Biochemist: The target is a bacterial PemK/MazF family toxin from a type II toxin-antitoxin system: MISKIHFLKRGDIVLVPFPFTDLSSTKVRPAVIVSSDPQKNDVIIAFISSVTDNIHACDVLLKNSDPHFAITGLKKESVFKMDKILTIASILIARKLGHTHASFHPKLDQALKTALDLR

The starting design is an 89-residue minibinder: MSLEERLDEILKLGREKNWSAEEVLQFMSGIYAESEESEETFLKLLKEYGFDISNLSIEEEDGDIEVKFTVTKFNPKIFNEAFKKRFGQ

Predicted structure:
Amino acid sequence: MISKIHFLKRGDIVLVPFPFTDLSSTKVRPAVIVSSDPQKNDVIIAFISSVTDNIHACDVLLKNSDPHFAITGLKKESVFKMDKILTIASILIARKLGHTHASFHPKLDQALKTALDLR
Amino acid sequence: MSLEERLDEILKLGREKNWSAEEVLQFMSGIYAESEESEETFLKLLKEYGFDISNLSIEEEDGDIEVKFTVTKFNPKIFNEAFKKRFGQ
Repeated sequence: MISKIHFLKRGDIVLVPFPFTDLSSTKVRPAVIVSSDPQKNDVIIAFISSVTDNIHACDVLLKNSDPHFAITGLKKESVFKMDKILTIASILIARKLGHTHASFHPKLDQALKTALDLR
Repeated sequence: MSLEERLDEILKLGREKNWSAEEVLQFMSGIYAESEESEETFLKLLKEYGFDISNLSIEEEDGDIEVKFTVTKFNPKIFNEAFKKRFGQ
């Protein structure tokens, strides 16, 4: 299972642990791979949230009615928060859930450009 | 990679990034939560890194996986020596 993390690519959806400020708990949250560098052991991710109220210009909604929802491995309607990006070591990825369909990528790209103030 | 190998890599990364012992434990618990290994195996491995925990639970909540535990003992001497013991340095 864990050995398949080495084949991460843009658009893959993964689970990533996040520490809390206290020692007693952590959360594992979904994220989408924004970019990966096979020469490095790092990936850039953007976080995914199941909270669908208050959608901003950098957010992309994936509805559970989307014909490509099932391949993502997400359990419910979700918001891709393209301004909530982070570089992490790929060893920190706990599991791959699935991936986004290529038809969704232009929306992610535009949201990312908006988040980074690119034209 | 086995769970043990992944936890060793987290220890190594934590040393490189100057993470606290708390951060190392939290990342290790997150990796365990999505592994196929038993709780018994995880708790045994944690003792080798200097951590004793109890009341470990893994629950799904609103698309997130929440891992909870109580740290009952932390041995900083074992933790600080764990990298040398496991990587030979």

Where do they meet?

Structural biologist: All the structures and binding effects here come from computation, not measurement. The binder's first two helices cover a largely nonpolar patch, including target P17, P19, I91, L92 and A94. Its third strand pairs with the backbone of target S24, T26 and V28, and its acidic side chains meet target R29, K75, K76 and R95.

Biochemist: What does I to Q at position 31 do to affinity?

Structural biologist: It is predicted to reduce it, so the start remains the running best. Binder I31, in helix 2, rests against target L92 and A94, while the variant has no reliable placement. A polar amide probably suits that greasy patch poorly.

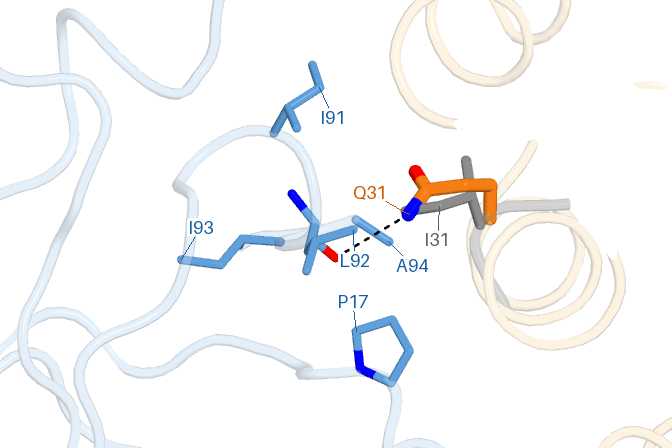
I to Q at position 31, with the old side chain gray, the new one orange, and target residues, including L92 and A94, blue. These views use one predicted model apiece and draw its polar contacts as dashes; a bond that most other predictions lack is treated as absent in the text.

Biochemist: With S to D at position 29 and I to A at 31, should we expect improvement?

Structural biologist: No, expect a steep decline. In helix 2, binder S29 only grazes target T26, while I31 covers the nonpolar patch. No dependable complex emerges. Alanine may leave a gap, or aspartate may bring an unwelcome charge.

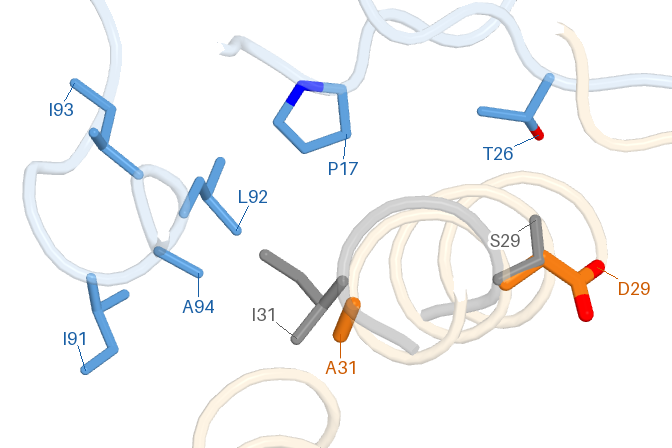
S to D at position 29 and I to A at 31, near target T26, L92 and A94.

Biochemist: Is the binder improved by L to Q at position 13, Q to I at 26, F to Y at 27 and K to L at 68?

Structural biologist: It appears not; predicted binding worsens. The new contacts are uncertain, but binder L13 normally lies against target A89, I91 and L92, and binder Q26 hydrogen-bonds to the backbone of target D22 and S25. Making the first polar and the second nonpolar plausibly mismatches both.

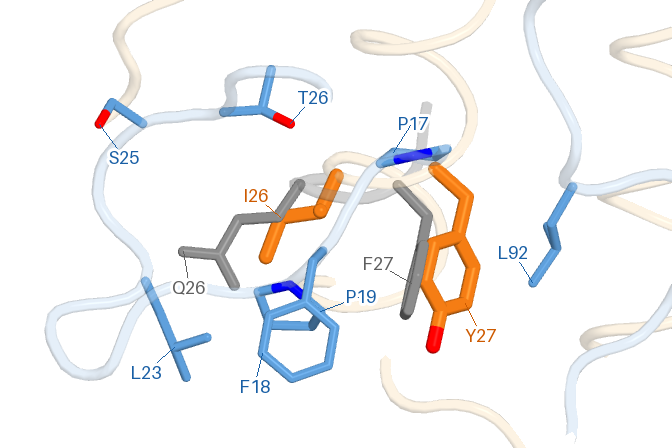
Q to I at position 26 and F to Y at 27, near target P17, P19, S25 and L92.

Biochemist: Does the variant with F to Y at position 27 and F to W at 69 hold on more tightly?

Structural biologist: Seemingly yes, in the model, and it becomes the running best. Binder Y27 keeps the contacts with target P17, P19 and L92. In a binder loop, W69 retains the backbone bond to target S24 and spreads onto S25 and T26, while binder K68 settles against S25. The larger ring may explain the gain, though neither substitution is tested alone.

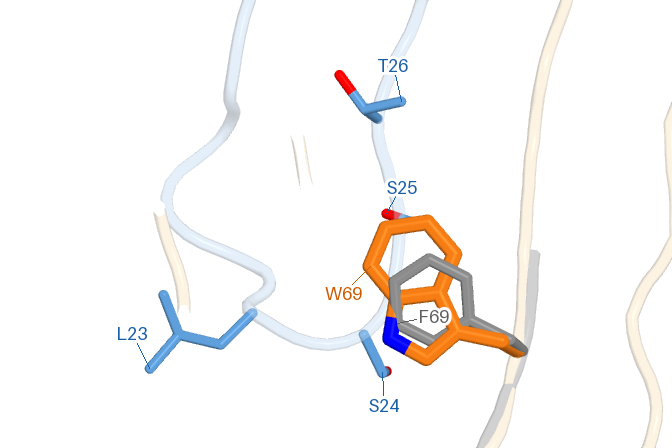
F to W at position 69, beside target L23, S24, S25 and T26.

Biochemist: Would E to V at position 34 bind weaker than the running best, or stronger?

Structural biologist: Stronger, the prediction says, so it is kept. This helix 2 position trades a salt bridge with target R95 for packing against it, and still meets target L15 and A94, although binder I31 loses target L92. A compact nonpolar group seems to fit here better than a charge.

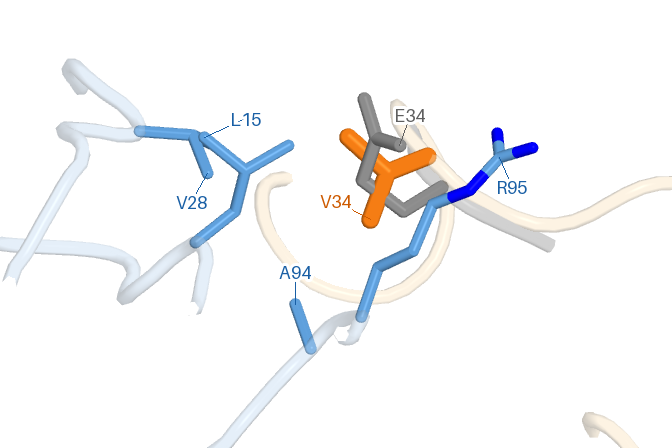
E to V at position 34, among target L15, V28, A94 and R95.

Biochemist: What does E to Q at position 9 do to affinity?

Structural biologist: It leaves predicted affinity about the same and is not kept. Either side chain only brushes target I91 from helix 1, so the charge seems unimportant.

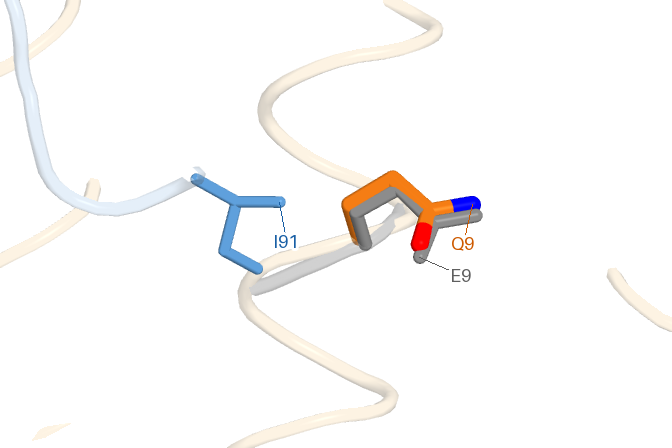
E to Q at position 9, beside target I91.

Biochemist: If we introduce I to V at position 10, should we expect improvement?

Structural biologist: No, expect no meaningful change, so the running best stands. Both residues skim target I91 and L92 from helix 1. Binder I31 slips off target A94 at no evident cost.

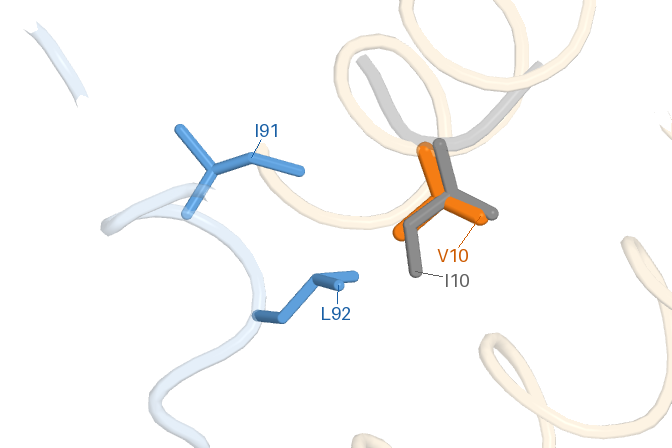
I to V at position 10, beside target I91 and L92.

Biochemist: Is the binder improved by I to V at position 65?

Structural biologist: It appears not; predicted binding is similar, and isoleucine stays. Binder V65 and V34 gain packing with target V28, but what probably matters is strand 3's backbone bond to V28, which either residue supplies.

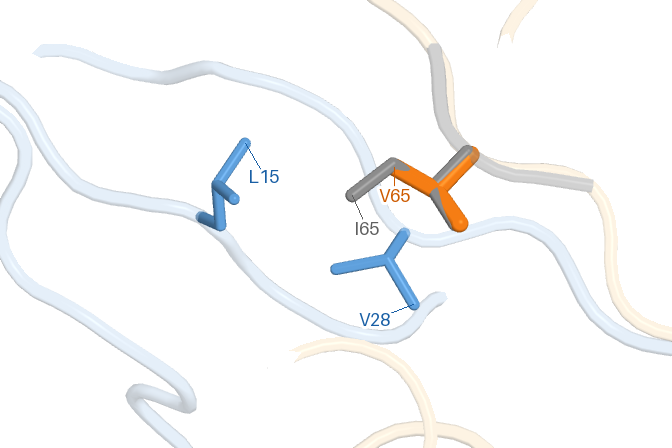
I to V at position 65, with target L15 and V28.

Biochemist: Does the variant with V to T at position 67 hold on more tightly?

Structural biologist: Seemingly not; its modelled grip loosens. Threonine preserves strand 3's backbone bond to target T26 but loses valine's packing against it. As the two are similar in shape, the likely cause is a hydroxyl replacing a methyl.

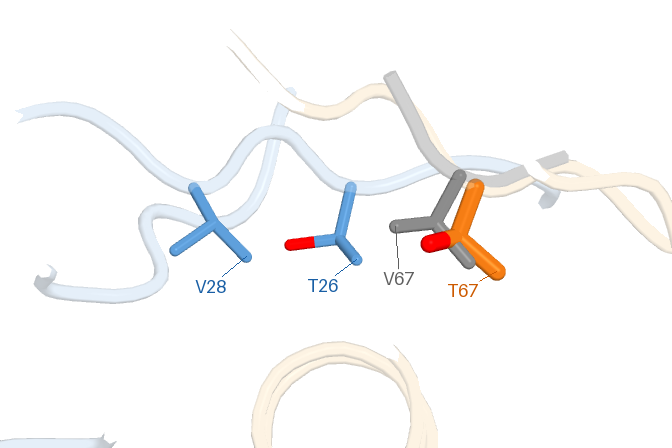
V to T at position 67, with target T26 and V28.

Biochemist: Would E to Q at position 9 plus K to R at 44 bind weaker or stronger?

Structural biologist: Probably neither; the predictions are roughly equal, and the pair is dropped. Binder position 9 still only grazes target I91, and position 44, in helix 3, makes no lasting contact either way.

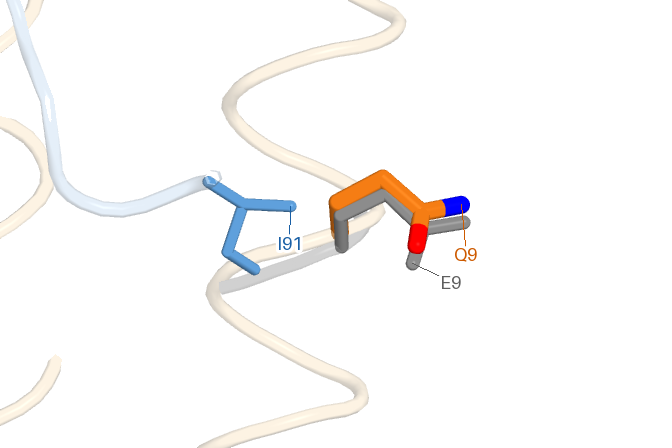
E to Q at position 9, with target I91.

Biochemist: What happens to affinity with E to D at position 5, L to V at 13, E to F at 60 and K to F at 68?

Structural biologist: It is predicted to fall sharply. The shorter binder V13 reaches target I91 but loses A89 and L92, and F60, in binder strand 2, forfeits the salt bridge to target K75. Binder F68 leans on target S25, and position 5 stays out of contact. Either loss could be responsible.

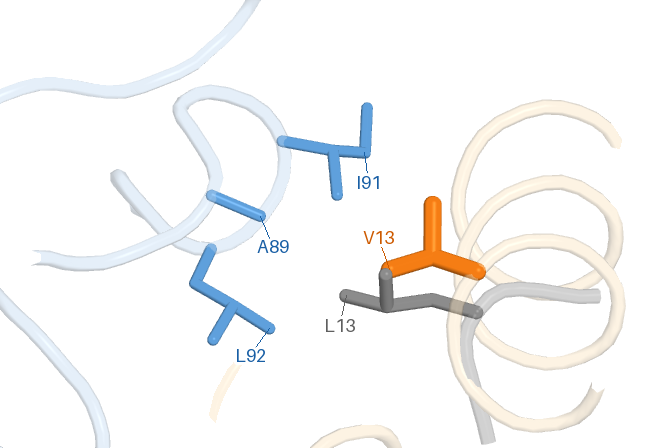
L to V at position 13, facing target A89, I91 and L92.

Biochemist: Should we expect improvement from E to R at position 5, L to M at 13, E to N at 60 and G to P at 63?

Structural biologist: No, expect a decline. Binder M13 misses target L92, and binder N60 cannot form the salt bridge to target K75. The loop proline meets target P30 and S50, but binder D62 loses its backbone bond to S50, and binder V34 loses target L15. Position 5 remains clear of the target. The losses seem to outweigh the new packing.

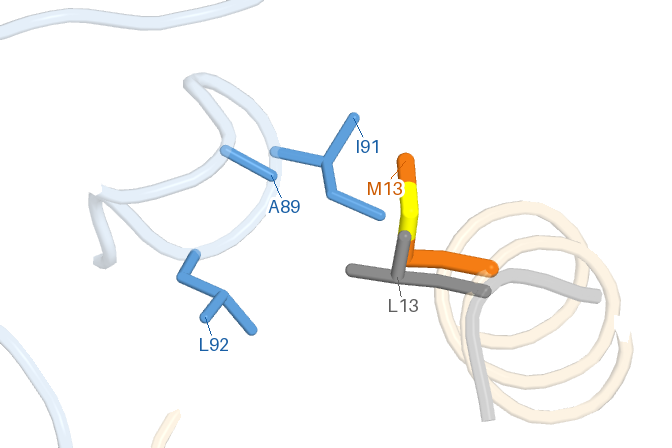
L to M at position 13, facing target A89, I91 and L92.

Biochemist: Is the binder improved by E to M at position 5 and R to L at 6?

Structural biologist: It appears not; computed binding worsens. From helix 1, binder R6 hydrogen-bonds to the backbone of target I91, I93 and A94. Leucine's side chain cannot do that and simply rests on I91, which binder M1 gains and binder L13 loses. Position 5 makes no stable contact, so arginine's loss is the likelier cause.

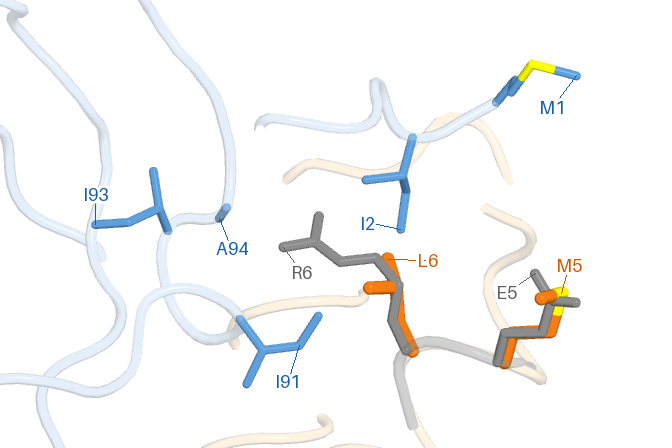
E to M at position 5 and R to L at 6, near target I91, I93 and A94.

Biochemist: With S to T at position 2, E to Q at 9, I to V at 10 and E to L at 66, does it hold on more tightly?

Structural biologist: Seemingly yes, by prediction, and all four carry forward. In strand 3, binder L66 lies along target K27 as glutamate did, perhaps suiting lysine's hydrocarbon stem, and binder D64 now meets K27 too. Binder Q9 settles onto target I91, while binder V10 stays marginal and T2 out of contact. The substitutions at 9 and 10 are each neutral alone, which points toward 66 without proving it.

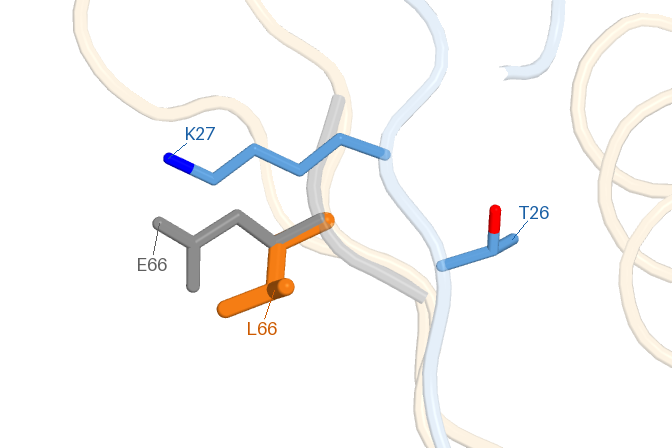
E to L at position 66, beside target T26 and K27.

Biochemist: Would R to E at position 6, I to V at 31, D to P at 62 and I to L at 65 bind weaker or stronger?

Structural biologist: Far weaker, most likely, with no trustworthy modelled pose. Glutamate cannot donate binder R6's hydrogen bonds to the target backbone, and proline cannot replace binder D62's salt bridge with target K76. Both are plausible causes, though this step cannot separate them from the two milder substitutions.

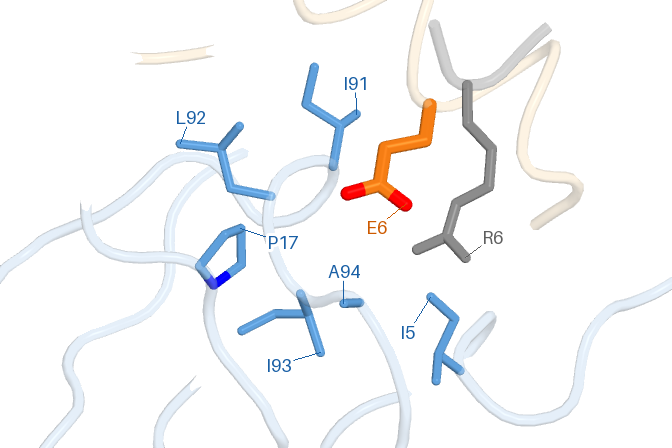
R to E at position 6, with the variant laid onto the earlier design's pose near target I91, I93 and A94.

Biochemist: What happens to affinity with E to D at position 22, E to L at 23, L to I at 66 and V to I at 71?

Structural biologist: It is predicted to rise, giving a new running best. Binder L23, in helix 2, gains a nonpolar contact with target P19 that glutamate lacked. Binder D22 and I66 keep their partners, target L23 and K27, and position 71 has none. Binder L13 loses target A89, and binder Q26 loses target T26. The added leucine may drive the gain, but it is not tested alone.

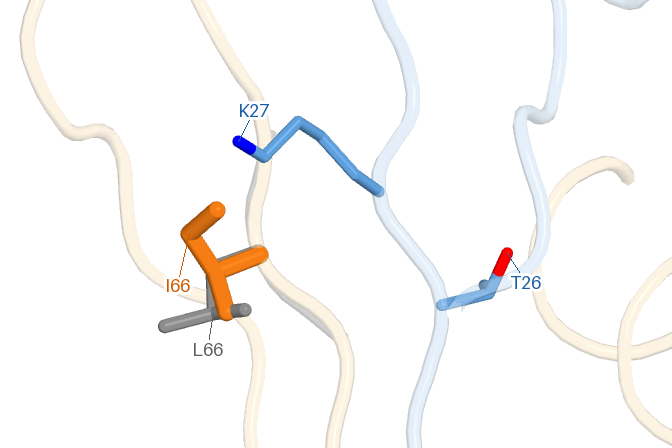
L to I at position 66, beside target T26 and K27.

Biochemist: If we introduce A to S at position 21, should we expect improvement?

Structural biologist: No, expect little change, so alanine stays. Neither residue at this helix 2 position engages the target steadily.

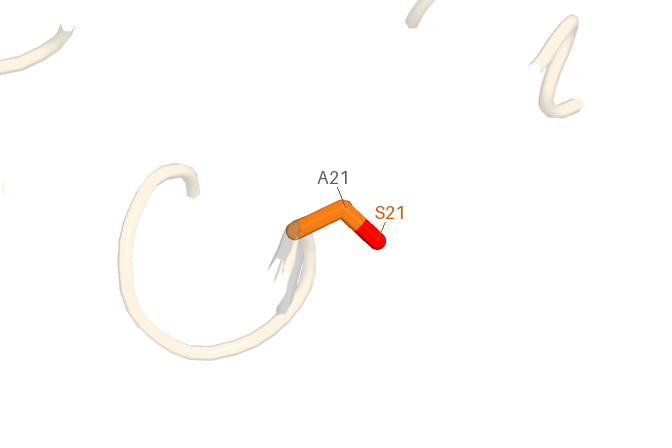
A to S at position 21, with no target residue close enough to draw.

Biochemist: Is the binder improved by V to I at position 24?

Structural biologist: It appears not; predicted binding holds level, and valine stays. This helix 2 position also has no lasting target contact, even with the extra carbon.

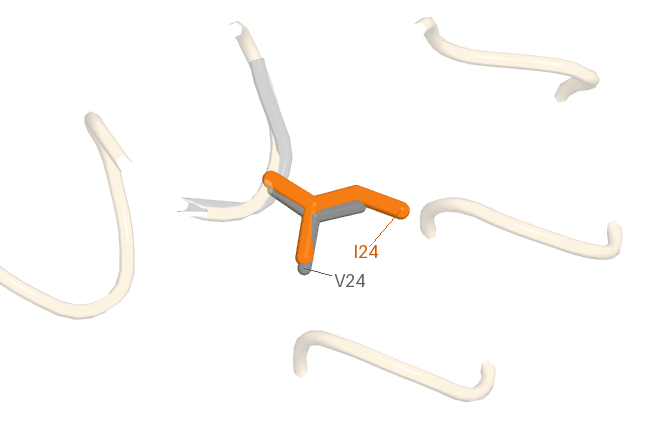
V to I at position 24, with no target residue near enough to show.

Biochemist: With Y to F at position 27, G to P at 30, I to L at 31 and V to K at 34, does it hold on more tightly?

Structural biologist: Seemingly not; its predicted grip loosens greatly. Binder F27 keeps the ring's contacts, but L31 only skims target A94, and binder K34 puts a positive charge beside target R95. Binder P30 presses on target P17, T26 and V28, which glycine merely grazed, and may distort helix 2. Binder R6 and Q26 also lose contacts. Repulsion and strain could both contribute.

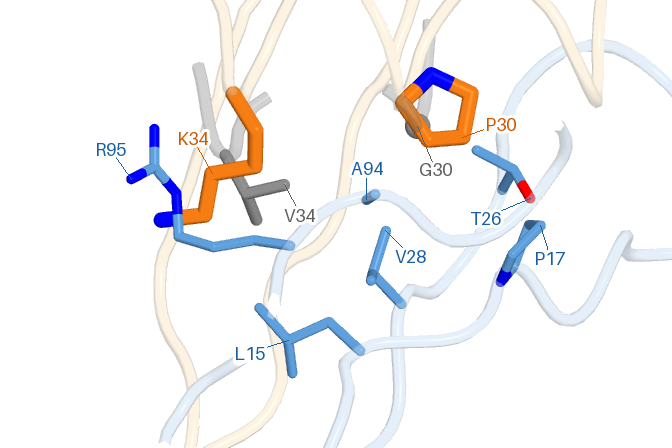
G to P at position 30 and V to K at 34, near target P17, T26, V28 and R95.

Biochemist: Which design comes out best overall?

Structural biologist: The one from the step that introduces binder L23. It has a confidently modelled interface and is predicted to bind far better than the start, carrying T2, Q9, V10, D22, L23, Y27, V34, I66, W69 and I71: MTLEERLDQVLKLGREKNWSADLVLQYMSGIYAVSEESEETFLKLLKEYGFDISNLSIEEEDGDIIVKWTITKFNPKIFNEAFKKRFGQ

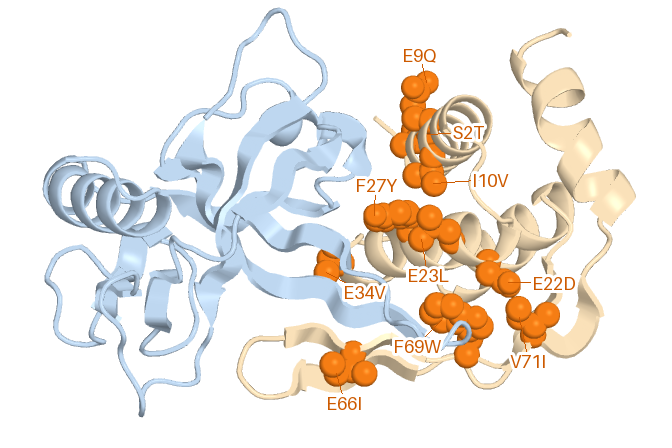
The final complex, with the target pale blue, the binder pale orange, and side chains that differ from the start as orange spheres.

Biochemist: So what does this target want from a binder?

Structural biologist: The predictions favor nonpolar cover from the helices: binder L13 on target I91 and L92, an aromatic ring at 27 on target P17 and P19, and binder I31 and V34 around target A94, perhaps helped by leucine at 23. They favor backbone pairing through binder positions 65, 67 and 69, with valine at 67 and, judging from combined substitutions, an aliphatic residue at 66 and tryptophan at 69.

The favored designs also keep binder R6 and Q26 to bond with the target backbone, and acids at 60, 62 and 64 facing target K75, K76 and R29. The predictions argue against polar residues at 31 or 67 and, less directly, against shrinking 13 or 31, replacing the arginine at 6, or placing proline at 30 or a positive charge at 34.